# Designing a minibinder for ribosomal RNA small subunit methyltransferase H

The target is ribosomal RNA small subunit methyltransferase H from the Terrabacteria group.

Target sequence: MFKHKTVLLNETVDMLNIKEDGLYVDCTLGGGGHSSLILSKLNKGHLYCFDQDDEAIVSANEKLAKISDHFTIIHANFKDIKKELAARGIFKVDGIIYDLGVSSPQFDHADRGFSYRENARLDMRMNRRQSLTAYDVVNKYSYEKLIGILFKYGEEKFSKSIARHIERERKIKPIETTFELSEIIRKAIPARARRTGGHPAKRTFQAIRIEVNDELNVFEKSLHDALSLLNVGGRIAVITFHSLEDKIAKYTFNEVSNQKELPKQIAVIPDYLKPSFIKVNRKPILASEEELENNHRSHSAKLRVIERIKEDEKK

Starting binder: DDEDDFDALFDAFQDAYLDKSPASIGRFRAAAREDPRGLRIFYDIFGDFFDELGLDDIDFDALLRR

The two are predicted to dock like this:
Amino acid sequence: MFKHKTVLLNETVDMLNIKEDGLYVDCTLGGGGHSSLILSKLNKGHLYCFDQDDEAIVSANEKLAKISDHFTIIHANFKDIKKELAARGIFKVDGIIYDLGVSSPQFDHADRGFSYRENARLDMRMNRRQSLTAYDVVNKYSYEKLIGILFKYGEEKFSKSIARHIERERKIKPIETTFELSEIIRKAIPARARRTGGHPAKRTFQAIRIEVNDELNVFEKSLHDALSLLNVGGRIAVITFHSLEDKIAKYTFNEVSNQKELPKQIAVIPDYLKPSFIKVNRKPILASEEELENNHRSHSAKLRVIERIKEDEKK
Amino acid sequence: DDEDDFDALFDAFQDAYLDKSPASIGRFRAAAREDPRGLRIFYDIFGDFFDELGLDDIDFDALLRR
């Protein structure tokens, strides 16, 4: 069983204002860190947890069952949050959490190819039932499409060089493993650039993972659905780990919390024209100095929280 | 070849995206007008970024018909 420290654990759960009789959703169950703390604060309430990974679900179920039986694990992609909750008669909840770092290689280290630090076949599927794998992206995508995902999802300055090296190597023989790919990437980046950054393969592996799992679109759809699921006073907490995720969270929250432009003739804004949501924190919450020392994953983590303050009205 | 044409267009785009100056954006506009076939492929991949650079005034329908 793979262990991973939970990022921003207390900060995130504290910001949800857990009510003992409330309904909560963990969209990213993973190892069950946030879910365990939420569940420990419930008495008559219930926790719904999403994960696509069979191994994560088994492990987390054992962990949560030691705390209480007031939880349900939903084996589904969180893009289907609204559909899956509706199938269970749930149409409104009091809090929702996303830890986007959990949706990555928390429970895959040797056999799924998420890490450049361990050799494995190029896979990177969070959902083992889907057809698209990292092998397909690396060996079958056009040169131009490779540049596209490296630039867009990896924010990679050397996207052209990396795509060219991949193309050259795969013409000789297919690129099959994470170590083969990592070495190709390393050779494509100038030595000076390698000395000042993180691991040279990090951005490329991130880009391929995002492409294989449609991670940004899945998150954006889910977040919009999550906003519609909140009771008044309910909150959504999102932990993001890179600028692309943060941009989605920030834009989505601004979209529903900003006051619309109104004609100057309106002296008092009618309640139905006021926004239905308010940002609980305007600036992201970052990991404490103590957490940064003890959890390297927390370095890039940003917590944003929004609250529903009224129901949407008709006219 | 087609990859060399794409490379040149991507280089101009990347420079414009990182620099964001009118001069660098103008160089991308010029490169795009010189390579309508390359622009079609490029737009399919990077079109989402054009608003950030003020490129929404490029007549892509005319360029794609070539």
């Amino acid at each position: 069983m793979f262990k991973h420290k939970t990022v921003l654990l207390n900060e995130t759960v504290d910001m949800l204002n857990i009510k003992e009789d409330g309904l909560y959703v963990d969209c990213t169950l993973g190892g069950g860190g946030h879910s365990s703390l939420i569940l420990s604060k419930l008495n008559k309430g219930h926790l719904y947890c999403f994960d696509q990974d069979d191994e994560a679900i088994v492990s987390a179920n054992e962990k949560l069952a030691k705390i209480s039986d007031h939880f349900t694990i939903i084996h589904a992609n969180f893009k289907d949050i609204k559909k899956e909750l509706a199938a269970r008669g749930i149409f409104k909840v009091d809090g929702i959490i996303y830890d986007l770092g959990v949706s990555s290689p928390q429970f895959d280290h040797a056999d799924r190819g998420f890490s450049y630090r361990e050799n494995a076949r190029l896979d990177m599927r969070m959902n083992r039932r889907q057809s698209l794998t990292a092998y397909d992206v690396v060996n079958k995508y056009s040169y131009e499409k490779l540049i596209g995902i490296l630039f867009k999802y990896g924010e990679e300055k050397f996207s052209k060089s990396i795509a060219r090296h991949i193309e050259r190597e795969r013409k000789i023989k297919p690129i099959e493993t994470t170590f083969e790919l990592s070495e190709i990437i390393r050779k494509a980046i100038p030595a000076r650039a390698r000395r000042t950054g993180g691991h040279p393969a990090k951005r490329t592996f991130q880009a391929i993972r995002i492409e294989v799992n449609d991670e940004l679109n899945v998150f954006e759809k889910s977040l919009h659905d999550a906003l519609s699921l909140l009771n008044v006073g309910g909150r959504i907490a999102v932990i993001t780990f890179h600028s692309l995720e943060d941009k989605i969270a920030k834009y989505t929250f601004n979209e529903v919390s900003n006051q619309k432009e109104l004609p100057k003739q309106i002296a008092v804004i009618p309640d139905y024209l006021k926004p239905s949501f308010i940002k609980v924190n305007r600036k992201p919450i970052l990991a404490s100095e103590e957490e940064l020392e003890n959890n390297h994953r927390s370095h890039s983590a940003k917590l944003r929280v929004i609250e529903r303050i009224k129901e949407d009205e008709k006219k | 070849d087609d990859e060399d044409d794409f490379d040149a267009l991507f280089d101009a785009f990347q420079d414009a995206y990182l620099d964001k100056s009118p001069a660098s954006i103008g160089r991308f506009r010029a490169a795009a007008r010189e390579d309508p076939r390359g622009l079609r492929i490029f737009y399919d991949i990077f079109g989402d970024f054009f608003d950030e650079l003020g490129l929404d005034d490029i007549d892509f329908d005319a360029l794609l018909r070539r």

None of these binders was made or tested, so every structure and binding effect here is a prediction.

## The binder's helices 1 and 3

Q: How do F6→S, I41→L and F46→M together change affinity for the target?

A: They probably lower it sharply. In the parent sequence, F6 lies against target E144 and I147, I41 against E144, and F46 against I147, G148 and F151. The design has no reliable pose, so its contacts are unknown. Losing two aromatic rings plausibly strips cover from this largely nonpolar patch.

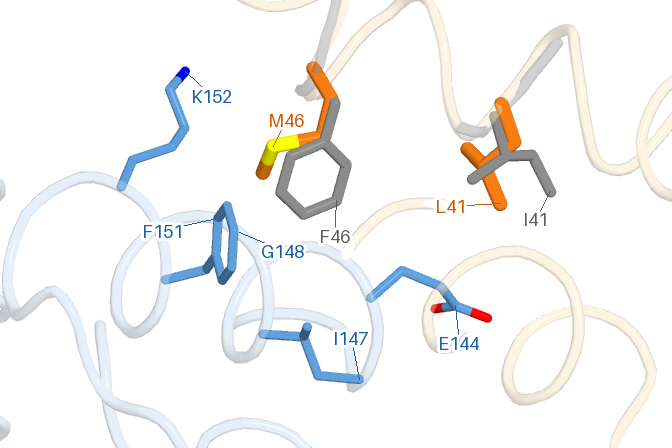
F46→M and I41→L, overlaid on the parent pose near E144, I147 and F151, with old side chains gray, new ones orange and target residues blue. These views use one predicted model apiece and draw its polar contacts as dashes; the description keeps to bonds found in a majority of the models.

Q: Do E3→D, D11→V and I45→D make the binder less effective?

A: Yes, much less by prediction, and the design cannot be placed with confidence. Binder E3 and D11 originally form salt bridges with target R164 and K160, while I45 rests on target E144. Valine cannot keep a salt bridge, and D45 would put acid beside acid. Either could contribute.

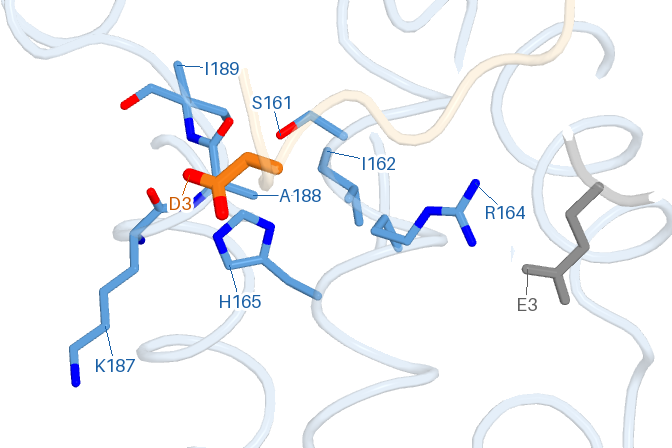
E3→D, overlaid on the parent pose, with target R164, H165 and K187.

Q: With D7→W, Y17→M and F46→L, does binding drop?

A: Yes, it is expected to drop steeply, again without a dependable pose. In the parent sequence, D7 hydrogen-bonds to target Y143 and pairs with R164, a role that bulky, neutral tryptophan is ill suited to fill. The other changes remove two rings that touch target F151.

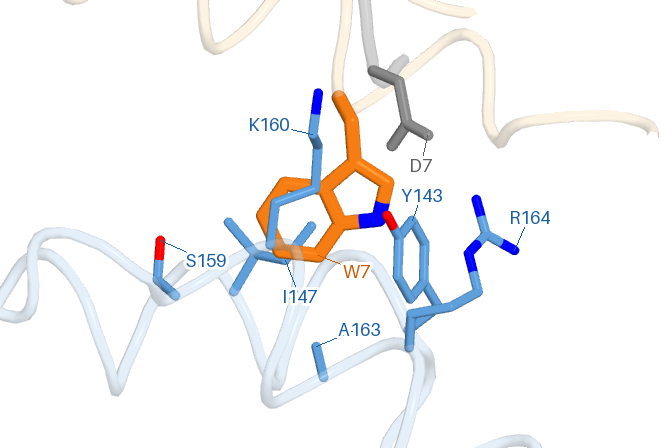
D7→W, overlaid on the parent pose, with target Y143, K160 and R164.

## The rim of the interface and the binder's loop

Q: True or false: with L18→Y and E52→K, the binder holds less tightly than the parent sequence.

A: False; it is predicted to bind more tightly. L18 has no stable contact, whereas Y18 joins the rings around target F151. Binder residue 52 trades its salt bridge with target K247 for one with E220 and a hydrogen bond to N217. Either change may account for the gain, and this design becomes the parent sequence.

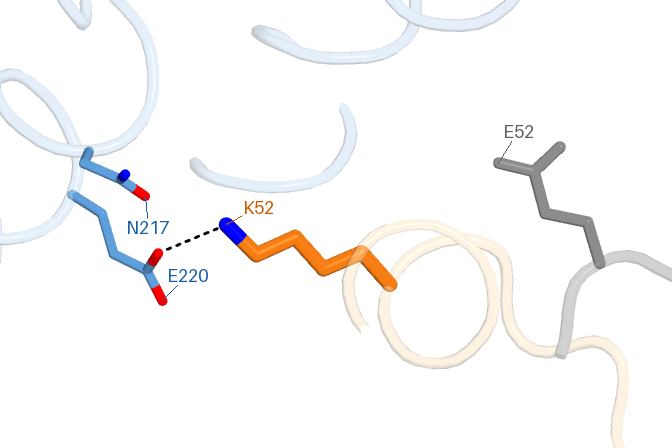
E52→K with target N217 and E220, the old binder overlaid on the new pose.

Q: What binding outcome is expected from F13→L, I45→L and K52→E?

A: Binding is likely impaired. L13 only grazes target F151, which F13 contacts well. L45 touches target E144 and K145 but loses the backbone hydrogen bond to K152. E52 gives up N217 and E220 to recover the bridge to target K247, which apparently does not compensate.

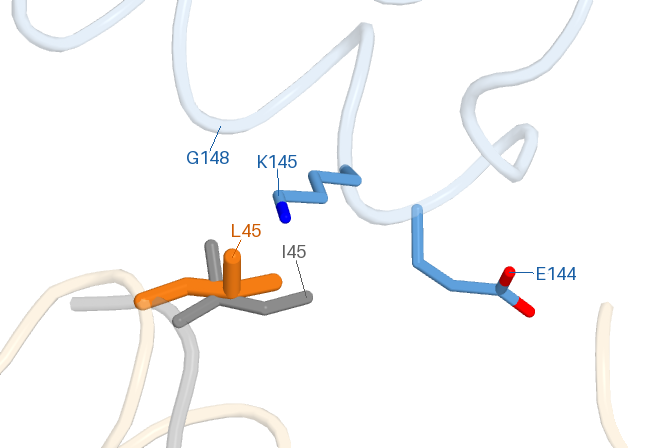
I45→L with target E144, K145 and G148.

Q: Do E3→K, D11→E and Y17→W enhance binding?

A: Yes, they are predicted to. Binder E3 pairs with target R164 but sits near the like-charged E167. K3 pairs with E167 instead, although target K171 is close. E11 keeps the bridge to target K160, W17 offers F151 a broader ring, and binder Y18 now also reaches K157. The credit cannot be divided, and all three changes enter the parent sequence.

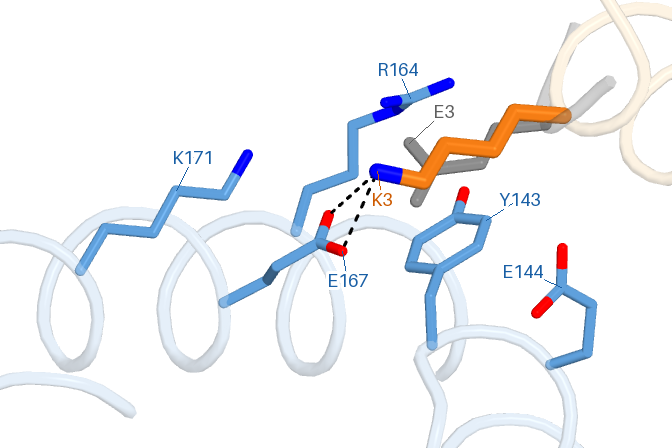
E3→K with target Y143, R164, E167 and K171.

Q: How do I45→L, D48→E and F49→V change affinity?

A: They probably lower it greatly. L45 keeps its predecessor's contacts and adds target K145. However, E48 loses the salt bridge that D48 makes with target K152, and V49 no longer reaches F151 or K152. The loop seems to lose its hold here.

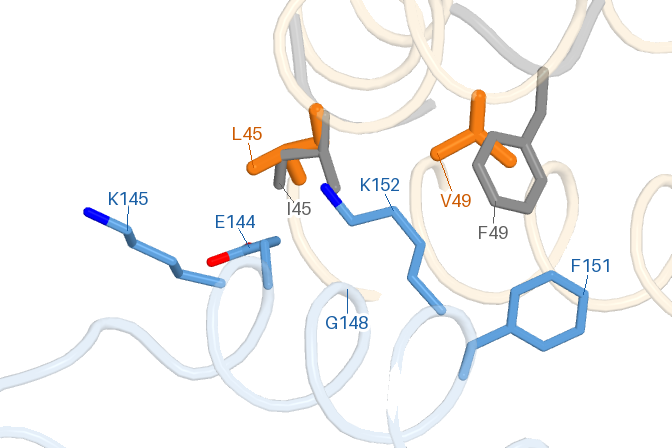
I45→L and F49→V with target E144, F151 and K152.

Q: Do K3→R, Y18→M and I45→L make the binder less effective?

A: Yes, by prediction. R3 still pairs with target E167, and L45 still meets E144. M18, however, lets go of target F151 and K157, and binder D48 loses its bridge to K152. Those losses may outweigh new contacts from binder E11 and Q14.

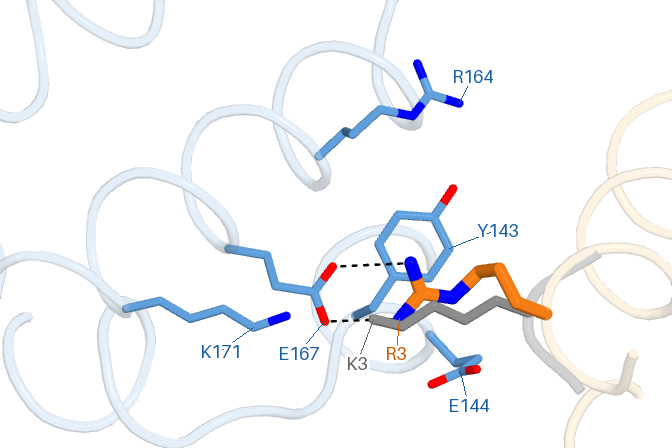
K3→R with target Y143, E167 and K171.

Q: With G38→A and I45→L, does binding drop?

A: Yes, it is expected to. Neither glycine nor alanine at 38 steadily touches the target. L45 gains target K145, but its backbone bond to K152 disappears. Binder F46 and D48 also lose contacts with K152, as does Q14 with F151. Leucine's different branching may unsettle this region, though an indirect effect of A38 remains possible.

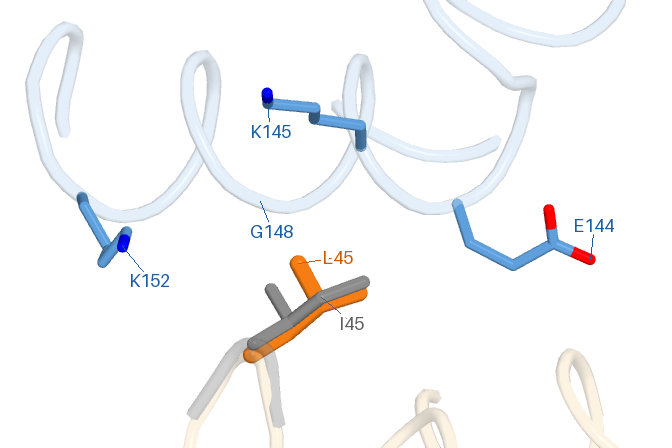
I45→L with target E144, K145 and K152.

## The face around target Y143 and K160

Q: True or false: with F6→N, D7→E and F46→A, the binder holds less tightly than the parent sequence.

A: True, by a wide predicted margin, and no trustworthy pose emerges. Asparagine and alanine cannot supply the broad nonpolar surfaces that F6 and F46 lay over target I147 and G148. E7 keeps its charge, but its extra length might disturb the bonds to target Y143 and R164.

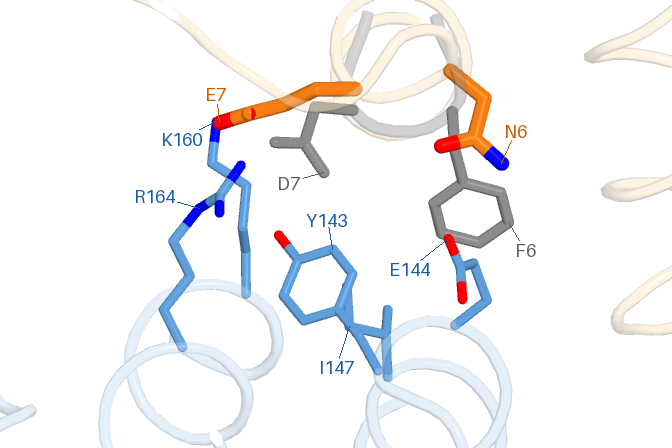
D7→E and F6→N, overlaid on the parent pose, with target Y143, I147 and R164.

Q: What binding outcome is expected from K3→N and E11→Q?

A: Binding is likely impaired. Both positions keep their partners, target E167 and K160, but the salt bridges become hydrogen bonds. Binder Q14 gains a bond to the backbone of target K157, yet the decline suggests that charge matters at one or both changed sites.

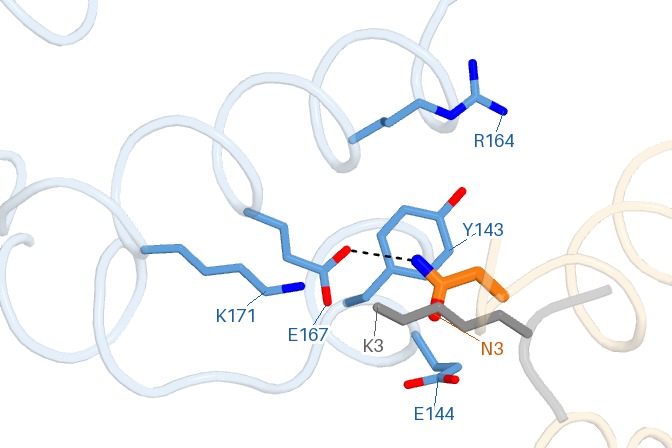
K3→N with target Y143 and E167.

## Target K247 and the F151 patch

Q: Do G47→R, F49→V and K52→I enhance binding?

A: Yes, they are predicted to. R47 has no lasting target contact. V49 leaves target F151 but touches K152 and L244. K52 no longer has a steady partner in the parent sequence, whereas I52 leans on target K247, which also gains a backbone hydrogen bond from binder D48 and a salt bridge from D51.

F49→V was earlier part of a much poorer design, so its value may depend on its neighbors. This design becomes the parent sequence.

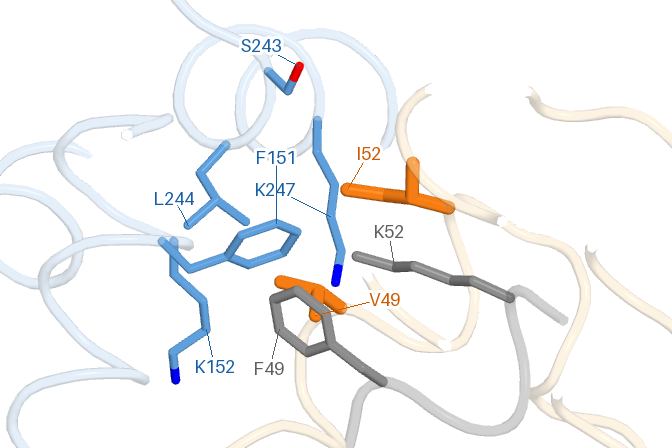
F49→V and K52→I with target K152, L244 and K247.

Q: How do F10→W, F13→M and I41→D change affinity?

A: They probably lower it sharply. W10 still touches target I147 and F151, and M13 still touches F151, so these contacts explain little. D41 loses I41's contact with target E144, perhaps through charge repulsion, and binder Y18 parts from K157.

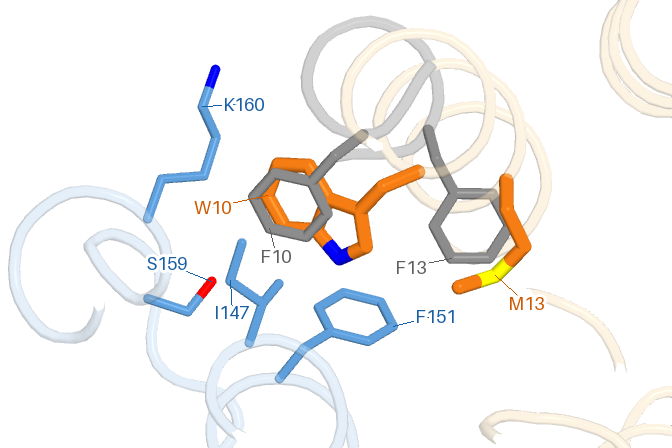
F10→W and F13→M with target I147, F151 and K160.

Q: Do F6→L, E11→V and I52→D make the binder less effective?

A: Yes, far less by prediction. L6 keeps target E144 but loses I147, and V11 touches target K160 without a salt bridge. D52 pairs with target K247, but binder D48 loses its bond to that lysine, V49 leaves L244, and Y18 leaves F151. The new bridge and added contacts from binder F10 and Q14 seem too little in exchange.

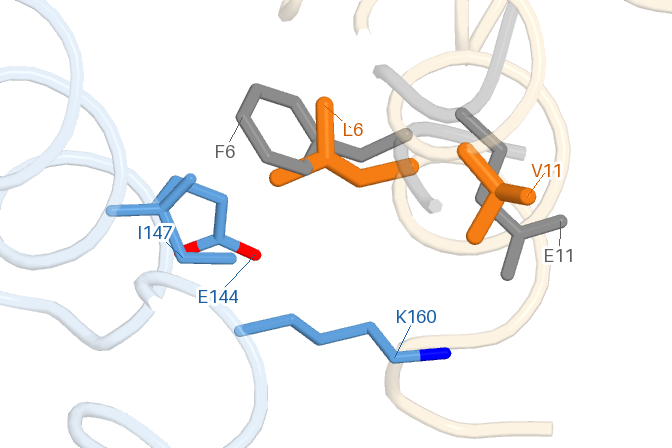
F6→L and E11→V with target E144, I147 and K160.

## The whole interface

The best design carries E3→K, D11→E, Y17→W, L18→Y, G47→R, F49→V and E52→I. It is predicted to bind far better than the starting binder, with a confidently modelled interface.

Final binder: DDKDDFDALFEAFQDAWYDKSPASIGRFRAAAREDPRGLRIFYDIFRDVFDILGLDDIDFDALLRR

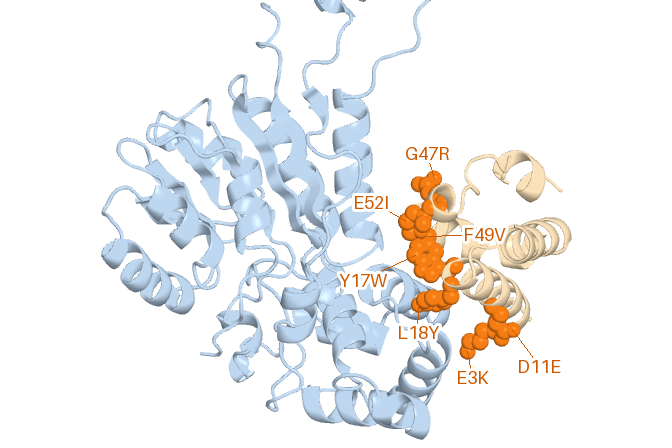
The final complex, with the target pale blue, the binder pale orange and side chains that differ from the start as orange spheres.

The predictions favor aromatic cover for target I147, G148 and F151, supplied by binder F6, F10, F13, W17, Y18 and F46. Beside these, they favor isoleucines at 41 and 45 against target E144.

Around that center, they favor matched charges: binder K3 for target E167, D7 for R164, E11 for K160, D48 for K152 and D51 for K247. In the loop, nonpolar V49 and I52 suit target L244 and the side chain of K247.

Designs fare worse when they replace the phenylalanines of helices 1 and 3, put acids at 41 or 45, neutralize position 11, or use leucine at 45. Because every design combines changes, these preferences are inferences from groups of changes.